# Tuning a minibinder against a UspA domain

The surface this binder covers combines a largely nonpolar strand and loop with a neighbouring helix that mixes aromatic and charged side chains. It belongs to a UspA domain-containing protein from unclassified Gammaproteobacteria.

Target sequence: MTNYLVPIDLAEEEFSEKVVGTAVQMATGVEDAQIYLMTVIPGIPAGIDVRYAVRGEMHGSADYPLQEWKEEMSKRLGGFAAEHVPQSMRAGTVVRNGTVYREIVEVAKDLDIGQIVMGAHSPTLADFLLGPNSARVARHAGCTVTVVREK

Starting binder, a helical protein of 91 residues: GAEELHKAALQKLINKMINLLKSKHAKGQITEAQLQEFLDIAEEYDKTGDEEEVQEKTIIFWVKLIKASRGNKSVMNDLMDALFKFRTFFQ

The two are predicted to dock like this:
């Protein structure tokens, strides 16, 4: 069984289609290939959370809309997988909350991922929003990392 | 170099967030006071260049705005997407 992990940014739908399409292409003809799609909800910085609770401006992390965000991301990710990943290789979806590259590396370990397929961009705004994470995943992952570029 | 590209990318992101809020304000989906509050945060960053301060103030403001928008799922989702991109920029 060959497991692929495909972290995507659901706010960048067109590029995410390319990243998932690349993974599907790579998995085509691979016996028992399985693809997991993943997204990471960035956490609120711990220092900010503490300051808000002390000042009474937020009820700590309770005011951060994490549950609603998880529900919405899970729904979007499931729909994205149904649309772009053939059913025969659609292993599942993963929504995490925390530091983006750490969560990706952790999930890759937990699911015994053989290859991570993720986006990287040129030094444009889009690349910069995702750039440090692809470099850090490639540096820290214990498996093959394929980096998909826009061009 | 890389520091100049980073600062330009952050300014571009802030400008996109401003334009999102201007669009929501034009549709009556947020108040003028809410829009002005973020414009003030952006202006302060333009004057100081303090990335830690703009990050903190933006997160505080944006979380409160998302909470205020829970009655409108479309607006709430657009605001959550913008916060997602902003938080990812600093990770």
């Amino acid at each position: 069984m060959t497991n692929y992990l495909v972290p995507i940014d659901l706010a960048e739908e067109e590029f995410s289609e390319k990243v998932v399409g690349t993974a599907v292409q790579m998995a085509t003809g691979v016996e028992d290939a399985q693809i997991y799609l993943m997204t990471v909800i960035p956490g609120i910085p711990a220092g900010i959370d503490v300051r808000y609770a002390v000042r009474g401006e937020m009820h700590g992390s309770a005011d951060y809309p994490l549950q609603e965000w998880k529900e919405e991301m899970s729904k979007r990710l499931g729909g994205f997988a149904a649309e772009h990943v053939p059913q025969s290789m659609r292993a599942g979806t993963v929504v995490r909350n925390g530091t983006v590259y750490r969560e990706i590396v952790e999930v890759a370990k937990d699911l015994d991922i053989g290859q991570i397929v993720m986006g990287a961009h040129s030094p444009t705004l889009a690349d910069f929003l995702l750039g440090p994470n692809s470099a850090r995943v490639a540096r820290h992952a214990g498996c093959t990392v394929t980096v998909v570029r826009e061009k | 170099g890389a520091e100049e590209l980073h600062k330009a990318a952050l300014q571009k992101l802030i400008n996109k967030m401003i334009n999102l809020l201007k669009s929501k304000h034009a549709k009556g989906q947020i108040t003028e006071a809410q829009l002005q509050e973020f414009l003030d945060i952006a202006e302060e960053y333009d004057k100081t260049g303090d990335e830690e301060e703009v990050q903190e103030k933006t997160i505080i403001f944006w979380v409160k705005l998302i909470k205020a928008s829970r009655g409108n799922k479309s607006v709430m989702n657009d605001l959550m997407d913008a916060l997602f991109k902003f938080r990812t920029f600093f990770q």

The binder's third and fourth helices face the target. Every structure and every change in binding described here is computed, and none has been checked by experiment. Each round mutates the best design so far and is compared with it.

## Round 1: Arg87→Tyr

For Arg87→Tyr, the prediction is reduced binding. On the binder's fourth helix, the arginine lies against target Pro42 and Pro45 and hydrogen-bonds to the Gly43 backbone. The mutant cannot be placed reliably on the target, perhaps because a rigid ring fits poorly here. Arginine stays.

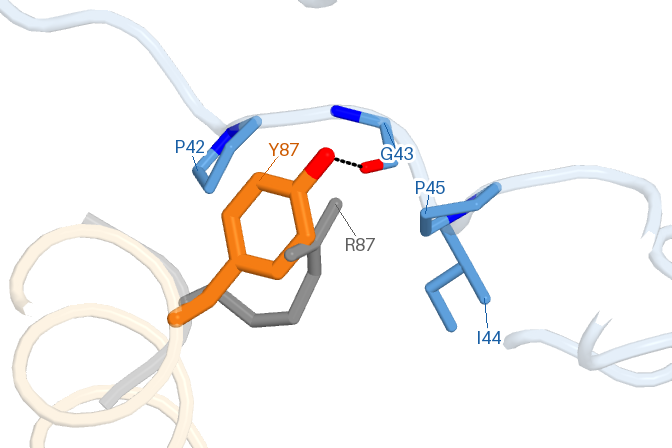
Arg87→Tyr near target Pro42, Gly43 and Pro45, with the old side chain gray, the new one orange and target residues blue. Dashes in these pictures mark polar contacts in a single prediction; the description keeps to bonds found in a majority of the models.

## Round 2: Lys12→Ser, Arg70→Lys, Asp81→Val, Thr88→Ala

One would expect the variant with Lys12→Ser, Arg70→Lys, Asp81→Val and Thr88→Ala to bind more weakly. Binder Arg70 and Asp81 form salt bridges with target Glu68 and Arg76, while the other two positions contribute little contact. Valine cannot form a salt bridge, but with no dependable pose and several changes, the cause is open. The set is dropped.

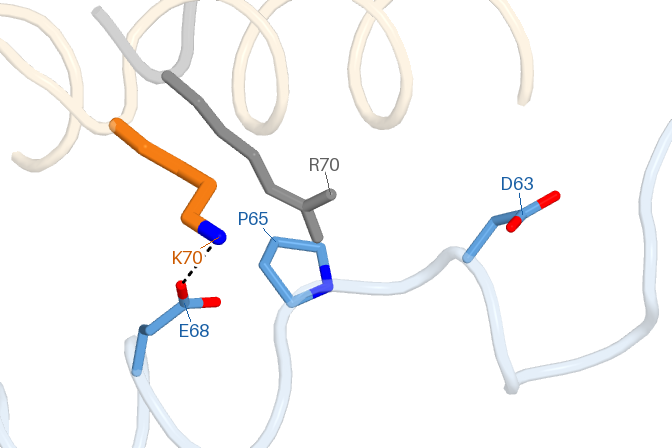
Arg70→Lys near target Asp63, Pro65 and Glu68.

## Round 3: Leu5→Gln, Ile66→Thr, Arg70→Pro, Met80→Phe

If the binder acquires Leu5→Gln, Ile66→Thr, Arg70→Pro and Met80→Phe, the complex is predicted to be less stable. Binder Leu5 makes no steady contact, but Ile66 rests on target Pro65 and Met80 on Trp69. Proline also removes the charge that pairs with target Glu68. No convincing complex emerges to show which change matters, and none is kept.

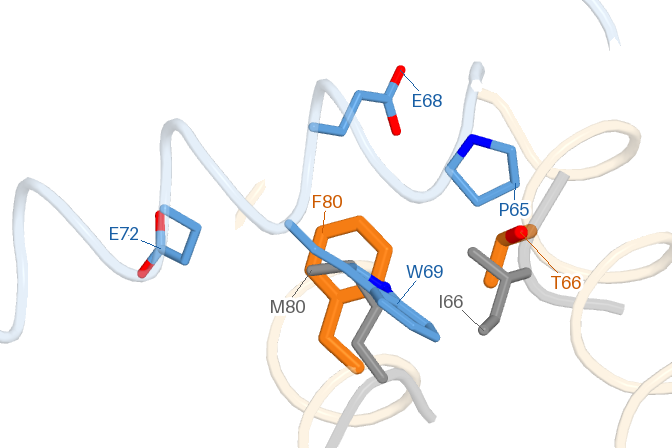
Met80→Phe and Ile66→Thr near target Pro65, Glu68 and Trp69.

## Round 4: Leu83→Glu

Carrying Leu83→Glu, the binder is impaired in predicted binding. The leucine, on the fourth helix, sits against target Trp69, and the mutant's position is uncertain. Burying a carboxylate against an aromatic ring probably costs too much lost hydration. Leucine stays.

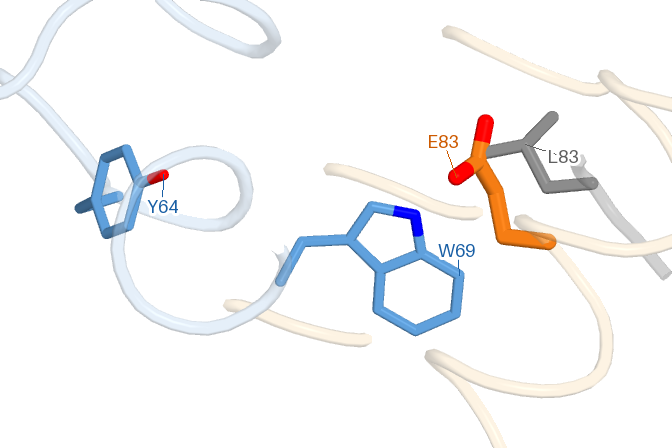
Leu83→Glu near target Tyr64 and Trp69.

## Round 5: Val63→Phe

Val63→Phe deserves a look, because it is predicted to impair binding. This third-helix valine touches target Met58 and Tyr64. Phenylalanine yields no trustworthy pose, which suggests there is little room for extra bulk. Valine is retained.

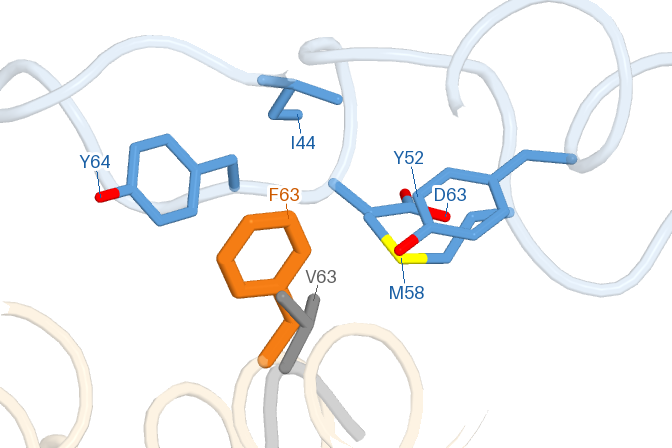
Val63→Phe near target Met58 and Tyr64.

## Round 6: Arg87→Leu

Against the best design so far, Arg87→Leu raises predicted affinity greatly. Leucine gives up the hydrogen bond to target Gly43 and the contact with Pro45, settling against Pro42 and Ile44. The binder's third helix also loses links to target Arg51, Tyr52 and Met58. Taken with the tyrosine result, this suggests that the site prefers a compact aliphatic side chain. The mutation is carried forward.

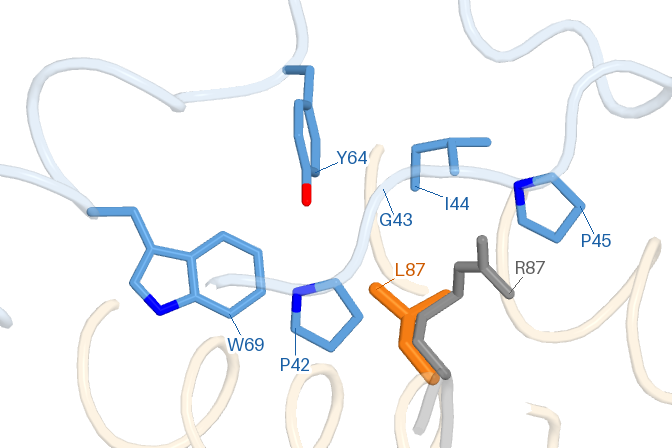
Arg87→Leu near target Pro42, Gly43, Ile44 and Pro45.

## Round 7: Lys73→Leu

For Lys73→Leu, the computed verdict is much stronger binding. The fourth-helix lysine only grazes target Glu72, whereas leucine rests against it. The whole binder shifts: its Ile66 moves from target Pro65 to Trp69, and its Met76 from Glu68 to Glu72. The gain may owe more to this reseating than to leucine's own contact. The mutation is kept.

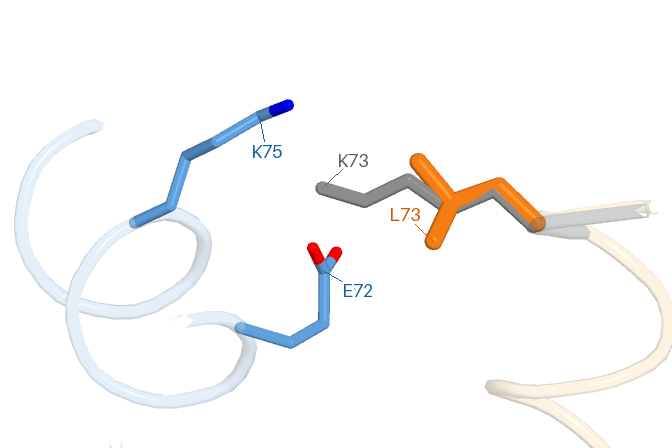
Lys73→Leu near target Glu72 and Lys75, with the old binder laid onto the new pose.

## Round 8: Glu56→Lys

One would expect the Glu56→Lys variant to bind about as tightly as the best design so far. In the current pose, this third-helix glutamate pairs with target Arg51 and Arg55 and touches Ile48. Lysine keeps only the Ile48 contact, while binder Val63 gains target Val50 and binder Lys67 hydrogen-bonds to the target's Asp63 backbone. Either the salt bridges are worth little or the new contacts compensate. The mutation is not adopted.

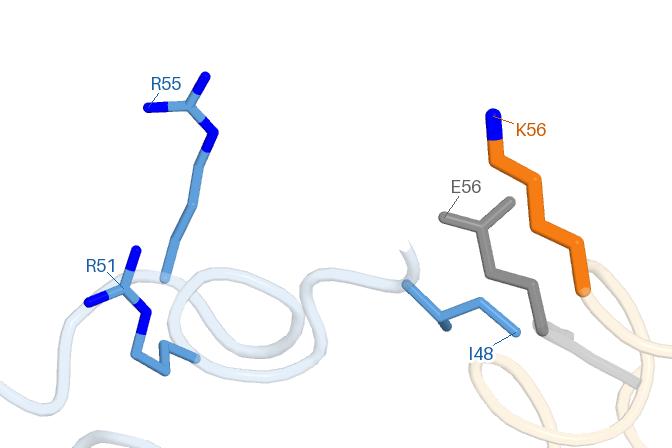
Glu56→Lys near target Ile48, Arg51 and Arg55.

## Round 9: Glu56→Lys, Lys67→Arg, Leu73→Lys, Thr88→Ala

With Glu56→Lys, Lys67→Arg, Leu73→Lys and Thr88→Ala together, the complex is predicted to be more stable. Binder Lys56 hardly reaches target Ile48, and position 67 trades a salt bridge with target Asp63 for packing against Pro65. The restored Lys73 now forms a salt bridge with target Glu72, so leucine is not essential there. Binder Ala88 nestles against target Pro42, which threonine only brushed, and binder Ile60 and Val63 gain target Ile48 and Val50.

No single mutation can take the credit, and Glu56→Lys alone made little difference. All four are carried forward.

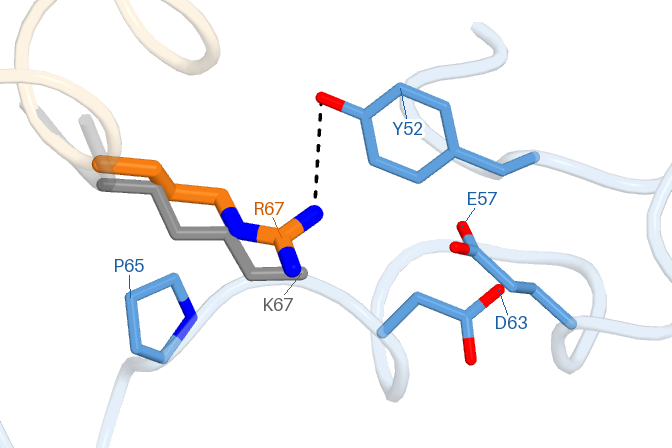
Lys67→Arg near target Asp63 and Pro65.

## Round 10: Ala8→Lys

Carrying Ala8→Lys, the binder is essentially unchanged in predicted binding. Neither side chain at this first-helix position makes steady contact with the target, so the added charge has no evident partner. Alanine stays.

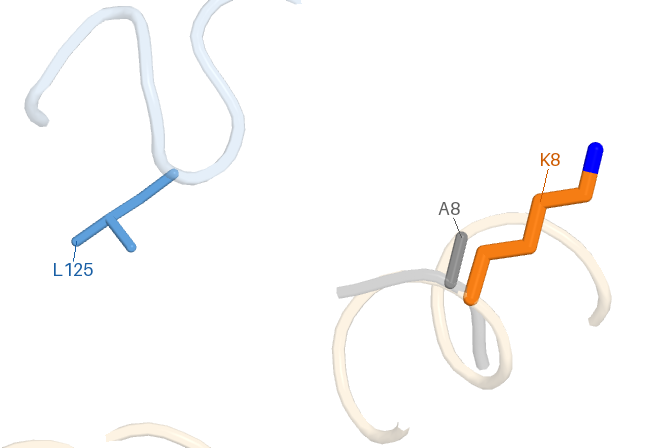
Ala8→Lys with target Leu125.

## Round 11: Phe84→Leu

Phe84→Leu merits attention, because it is predicted to impair binding severely. The fourth-helix phenylalanine spans target Ile41 and Pro42 on the strand and Trp69 and Met73 on the helix. Leucine no longer reaches Met73, and binder Ile66, Met76 and Asn77 lose links to the target helix too. The broad ring appears to anchor the surrounding interface, and it stays.

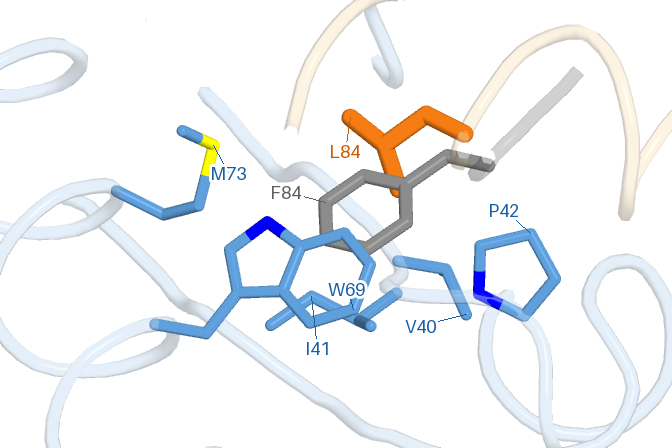
Phe84→Leu near target Ile41, Pro42, Trp69 and Met73.

## Round 12: Lys12→Arg

Lys12→Arg keeps predicted affinity near that of the best design so far. By now this first-helix lysine touches target Leu125, while arginine finds no lasting contact. That peripheral touch seems to be worth little. Lysine remains.

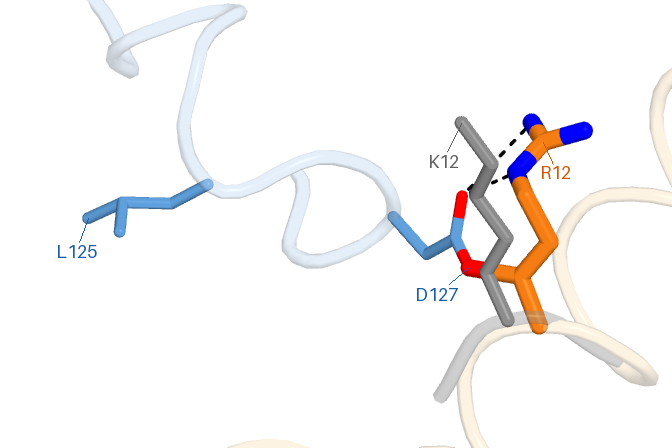
Lys12→Arg near target Leu125 and Asp127.

## Round 13: Leu5→Ala, Asn77→Phe, Leu87→Trp, Ala88→Ser

For Leu5→Ala, Asn77→Phe, Leu87→Trp and Ala88→Ser, the prediction is reduced binding. The binder adopts a different pose. Its Phe77 lies against target Pro65, Glu68, Trp69 and Glu72, without asparagine's hydrogen bonds to Glu72 and Arg76. Its Trp87 leaves target Pro42 and Ile44 for the stretch from Pro45 to Ile48, while Ser88 and Ala5 only skim the target. The new contacts apparently fail to replace the old, though the blame cannot be divided. The set is discarded.

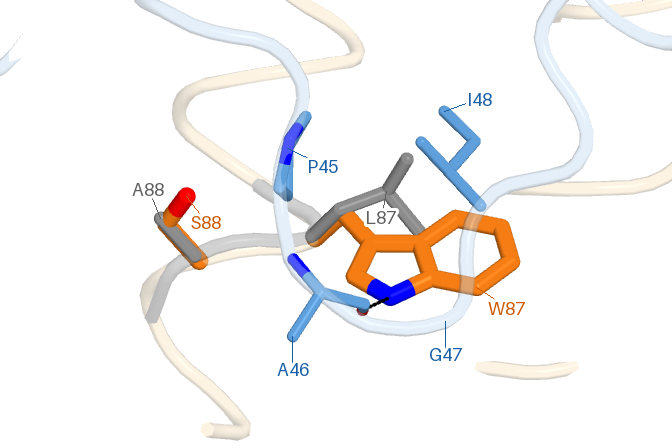
Leu87→Trp and Ala88→Ser near target Pro45, Ala46, Gly47 and Ile48, with the old binder laid onto the new pose.

## Round 14: Lys16→Gln, Val63→Leu, Asn77→Thr, Asp81→Val

One would expect the variant with Lys16→Gln, Val63→Leu, Asn77→Thr and Asp81→Val to bind far more weakly. Binder Gln16 scarcely meets the target, and Leu63 swaps target Val50 for Ile44 and Ala53. Binder Thr77 and Val81 offer packing in place of hydrogen bonds and a salt bridge around target Glu72 and Arg76. Binder Leu83 also loses target Trp69, and new salt bridges elsewhere do not rescue the design. Both the lost polar links and the bulkier residue 63 are plausible causes. Nothing is kept.

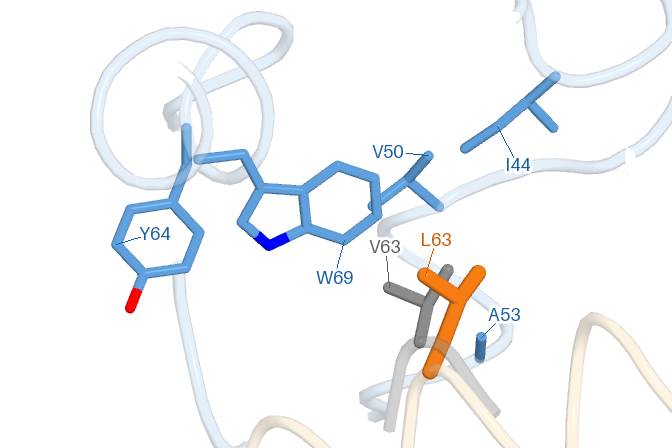
Val63→Leu near target Ile44, Val50, Ala53 and Trp69.

## Round 15: Phe84→Met

If the binder acquires Phe84→Met, the complex is predicted to be far less stable. Methionine reaches target Met73 but misses Ile41, the reverse of leucine, and binder Ile66, Met76 and Asn77 lose the same links as in round 11. Being hydrophobic seems insufficient here, since only the ring spans the whole site. Phenylalanine stays.

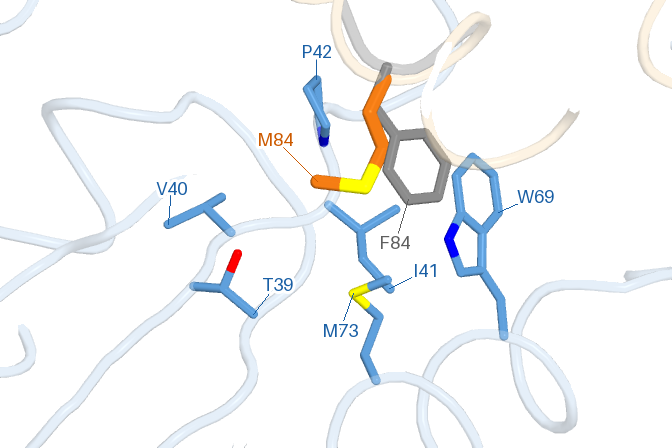
Phe84→Met near target Ile41, Pro42, Trp69 and Met73.

## Round 16: Ala8→Arg, Lys16→Glu, Phe84→Leu, Leu87→Phe

Carrying Ala8→Arg, Lys16→Glu, Phe84→Leu and Leu87→Phe, the binder is heavily impaired in predicted binding. Binder positions 8 and 16 make no steady contact before or after. The pose shifts, with Leu84 missing target Ile41 and Phe87 exchanging target Ile44 for Trp69. Phe84→Leu was very costly alone and could account for the loss, which a ring one helical turn away does not repair. The set is dropped.

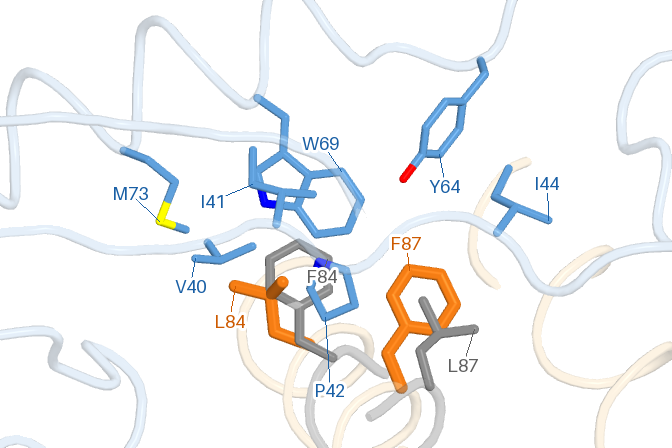
Phe84→Leu and Leu87→Phe near target Ile41, Pro42, Ile44 and Trp69.

## Round 17: Ile66→Thr

Ile66→Thr is worth examining, because it leaves predicted binding about where it was. On the third helix, threonine touches target Trp69 as isoleucine does, perhaps helped by their shared branching near the backbone. This hints that other mutations drove the loss in round 3, although the background has since changed. Isoleucine is retained.

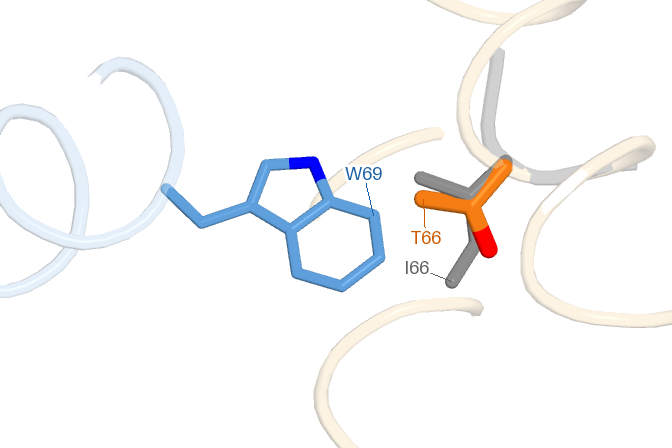
Ile66→Thr beside target Trp69.

## Round 18: Arg67→His

Relative to the best design so far, Arg67→His holds predicted affinity roughly level. The third-helix arginine leans on target Pro65, whereas histidine meets Val54 and Met58. One modest contact seems to substitute for another. Arginine stays.

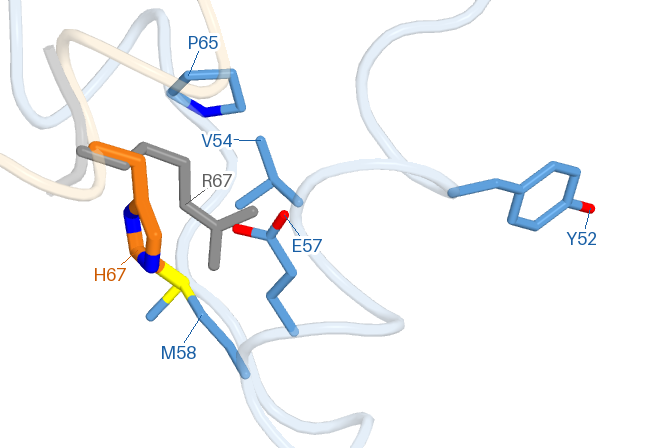
Arg67→His near target Val54, Met58 and Pro65.

## The resulting design

The best design overall comes from round 9 and carries Glu56→Lys, Lys67→Arg, Arg87→Leu and Thr88→Ala, with position 73 back at lysine. It is predicted to bind far better than the starting binder, and its interface is modelled with confidence.

Final sequence: GAEELHKAALQKLINKMINLLKSKHAKGQITEAQLQEFLDIAEEYDKTGDEEEVQKKTIIFWVKLIRASRGNKSVMNDLMDALFKFLAFFQ

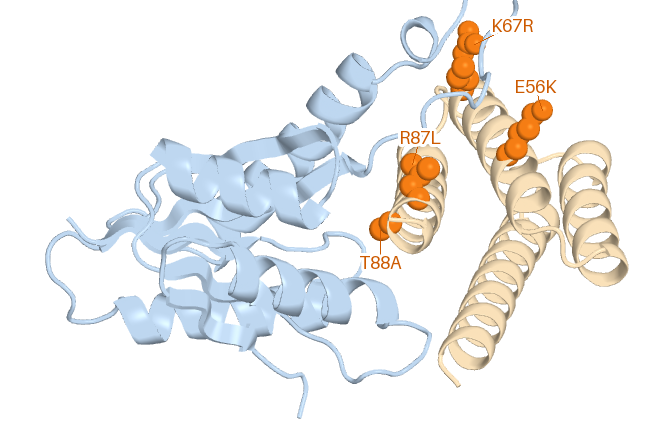
The final complex, with the target pale blue, the binder pale orange and side chains that differ from the start as orange spheres.

## What this target wants

The predictions favor a closely fitted hydrophobic core around target Pro42 and Trp69. Binder position 84 needs the reach of phenylalanine, and position 87 does best with leucine against target Pro42 and Ile44. Binder Val63, Met80 and Leu83 cover target Trp69, while Ile59 and Ile60 meet the loop around Ile48.

Around that core, the favored design matches the target's polar residues. Binder Arg70 pairs with target Glu68, Lys73 with Glu72, Asp81 with Arg76, and Lys85 with Asp9 and Glu12, while binder Asn77 hydrogen-bonds to Glu72 and Arg76. Most of these links were never tested singly, so their individual worth is uncertain. Binder positions 8, 12, 56, 66 and 67 tolerate the single substitutions tried.

The predictions argue against leucine or methionine at binder position 84, a negative charge at 83, and aromatic bulk at 63 or 87. More tentatively, they also disfavor removing the polar links at 77 and 81.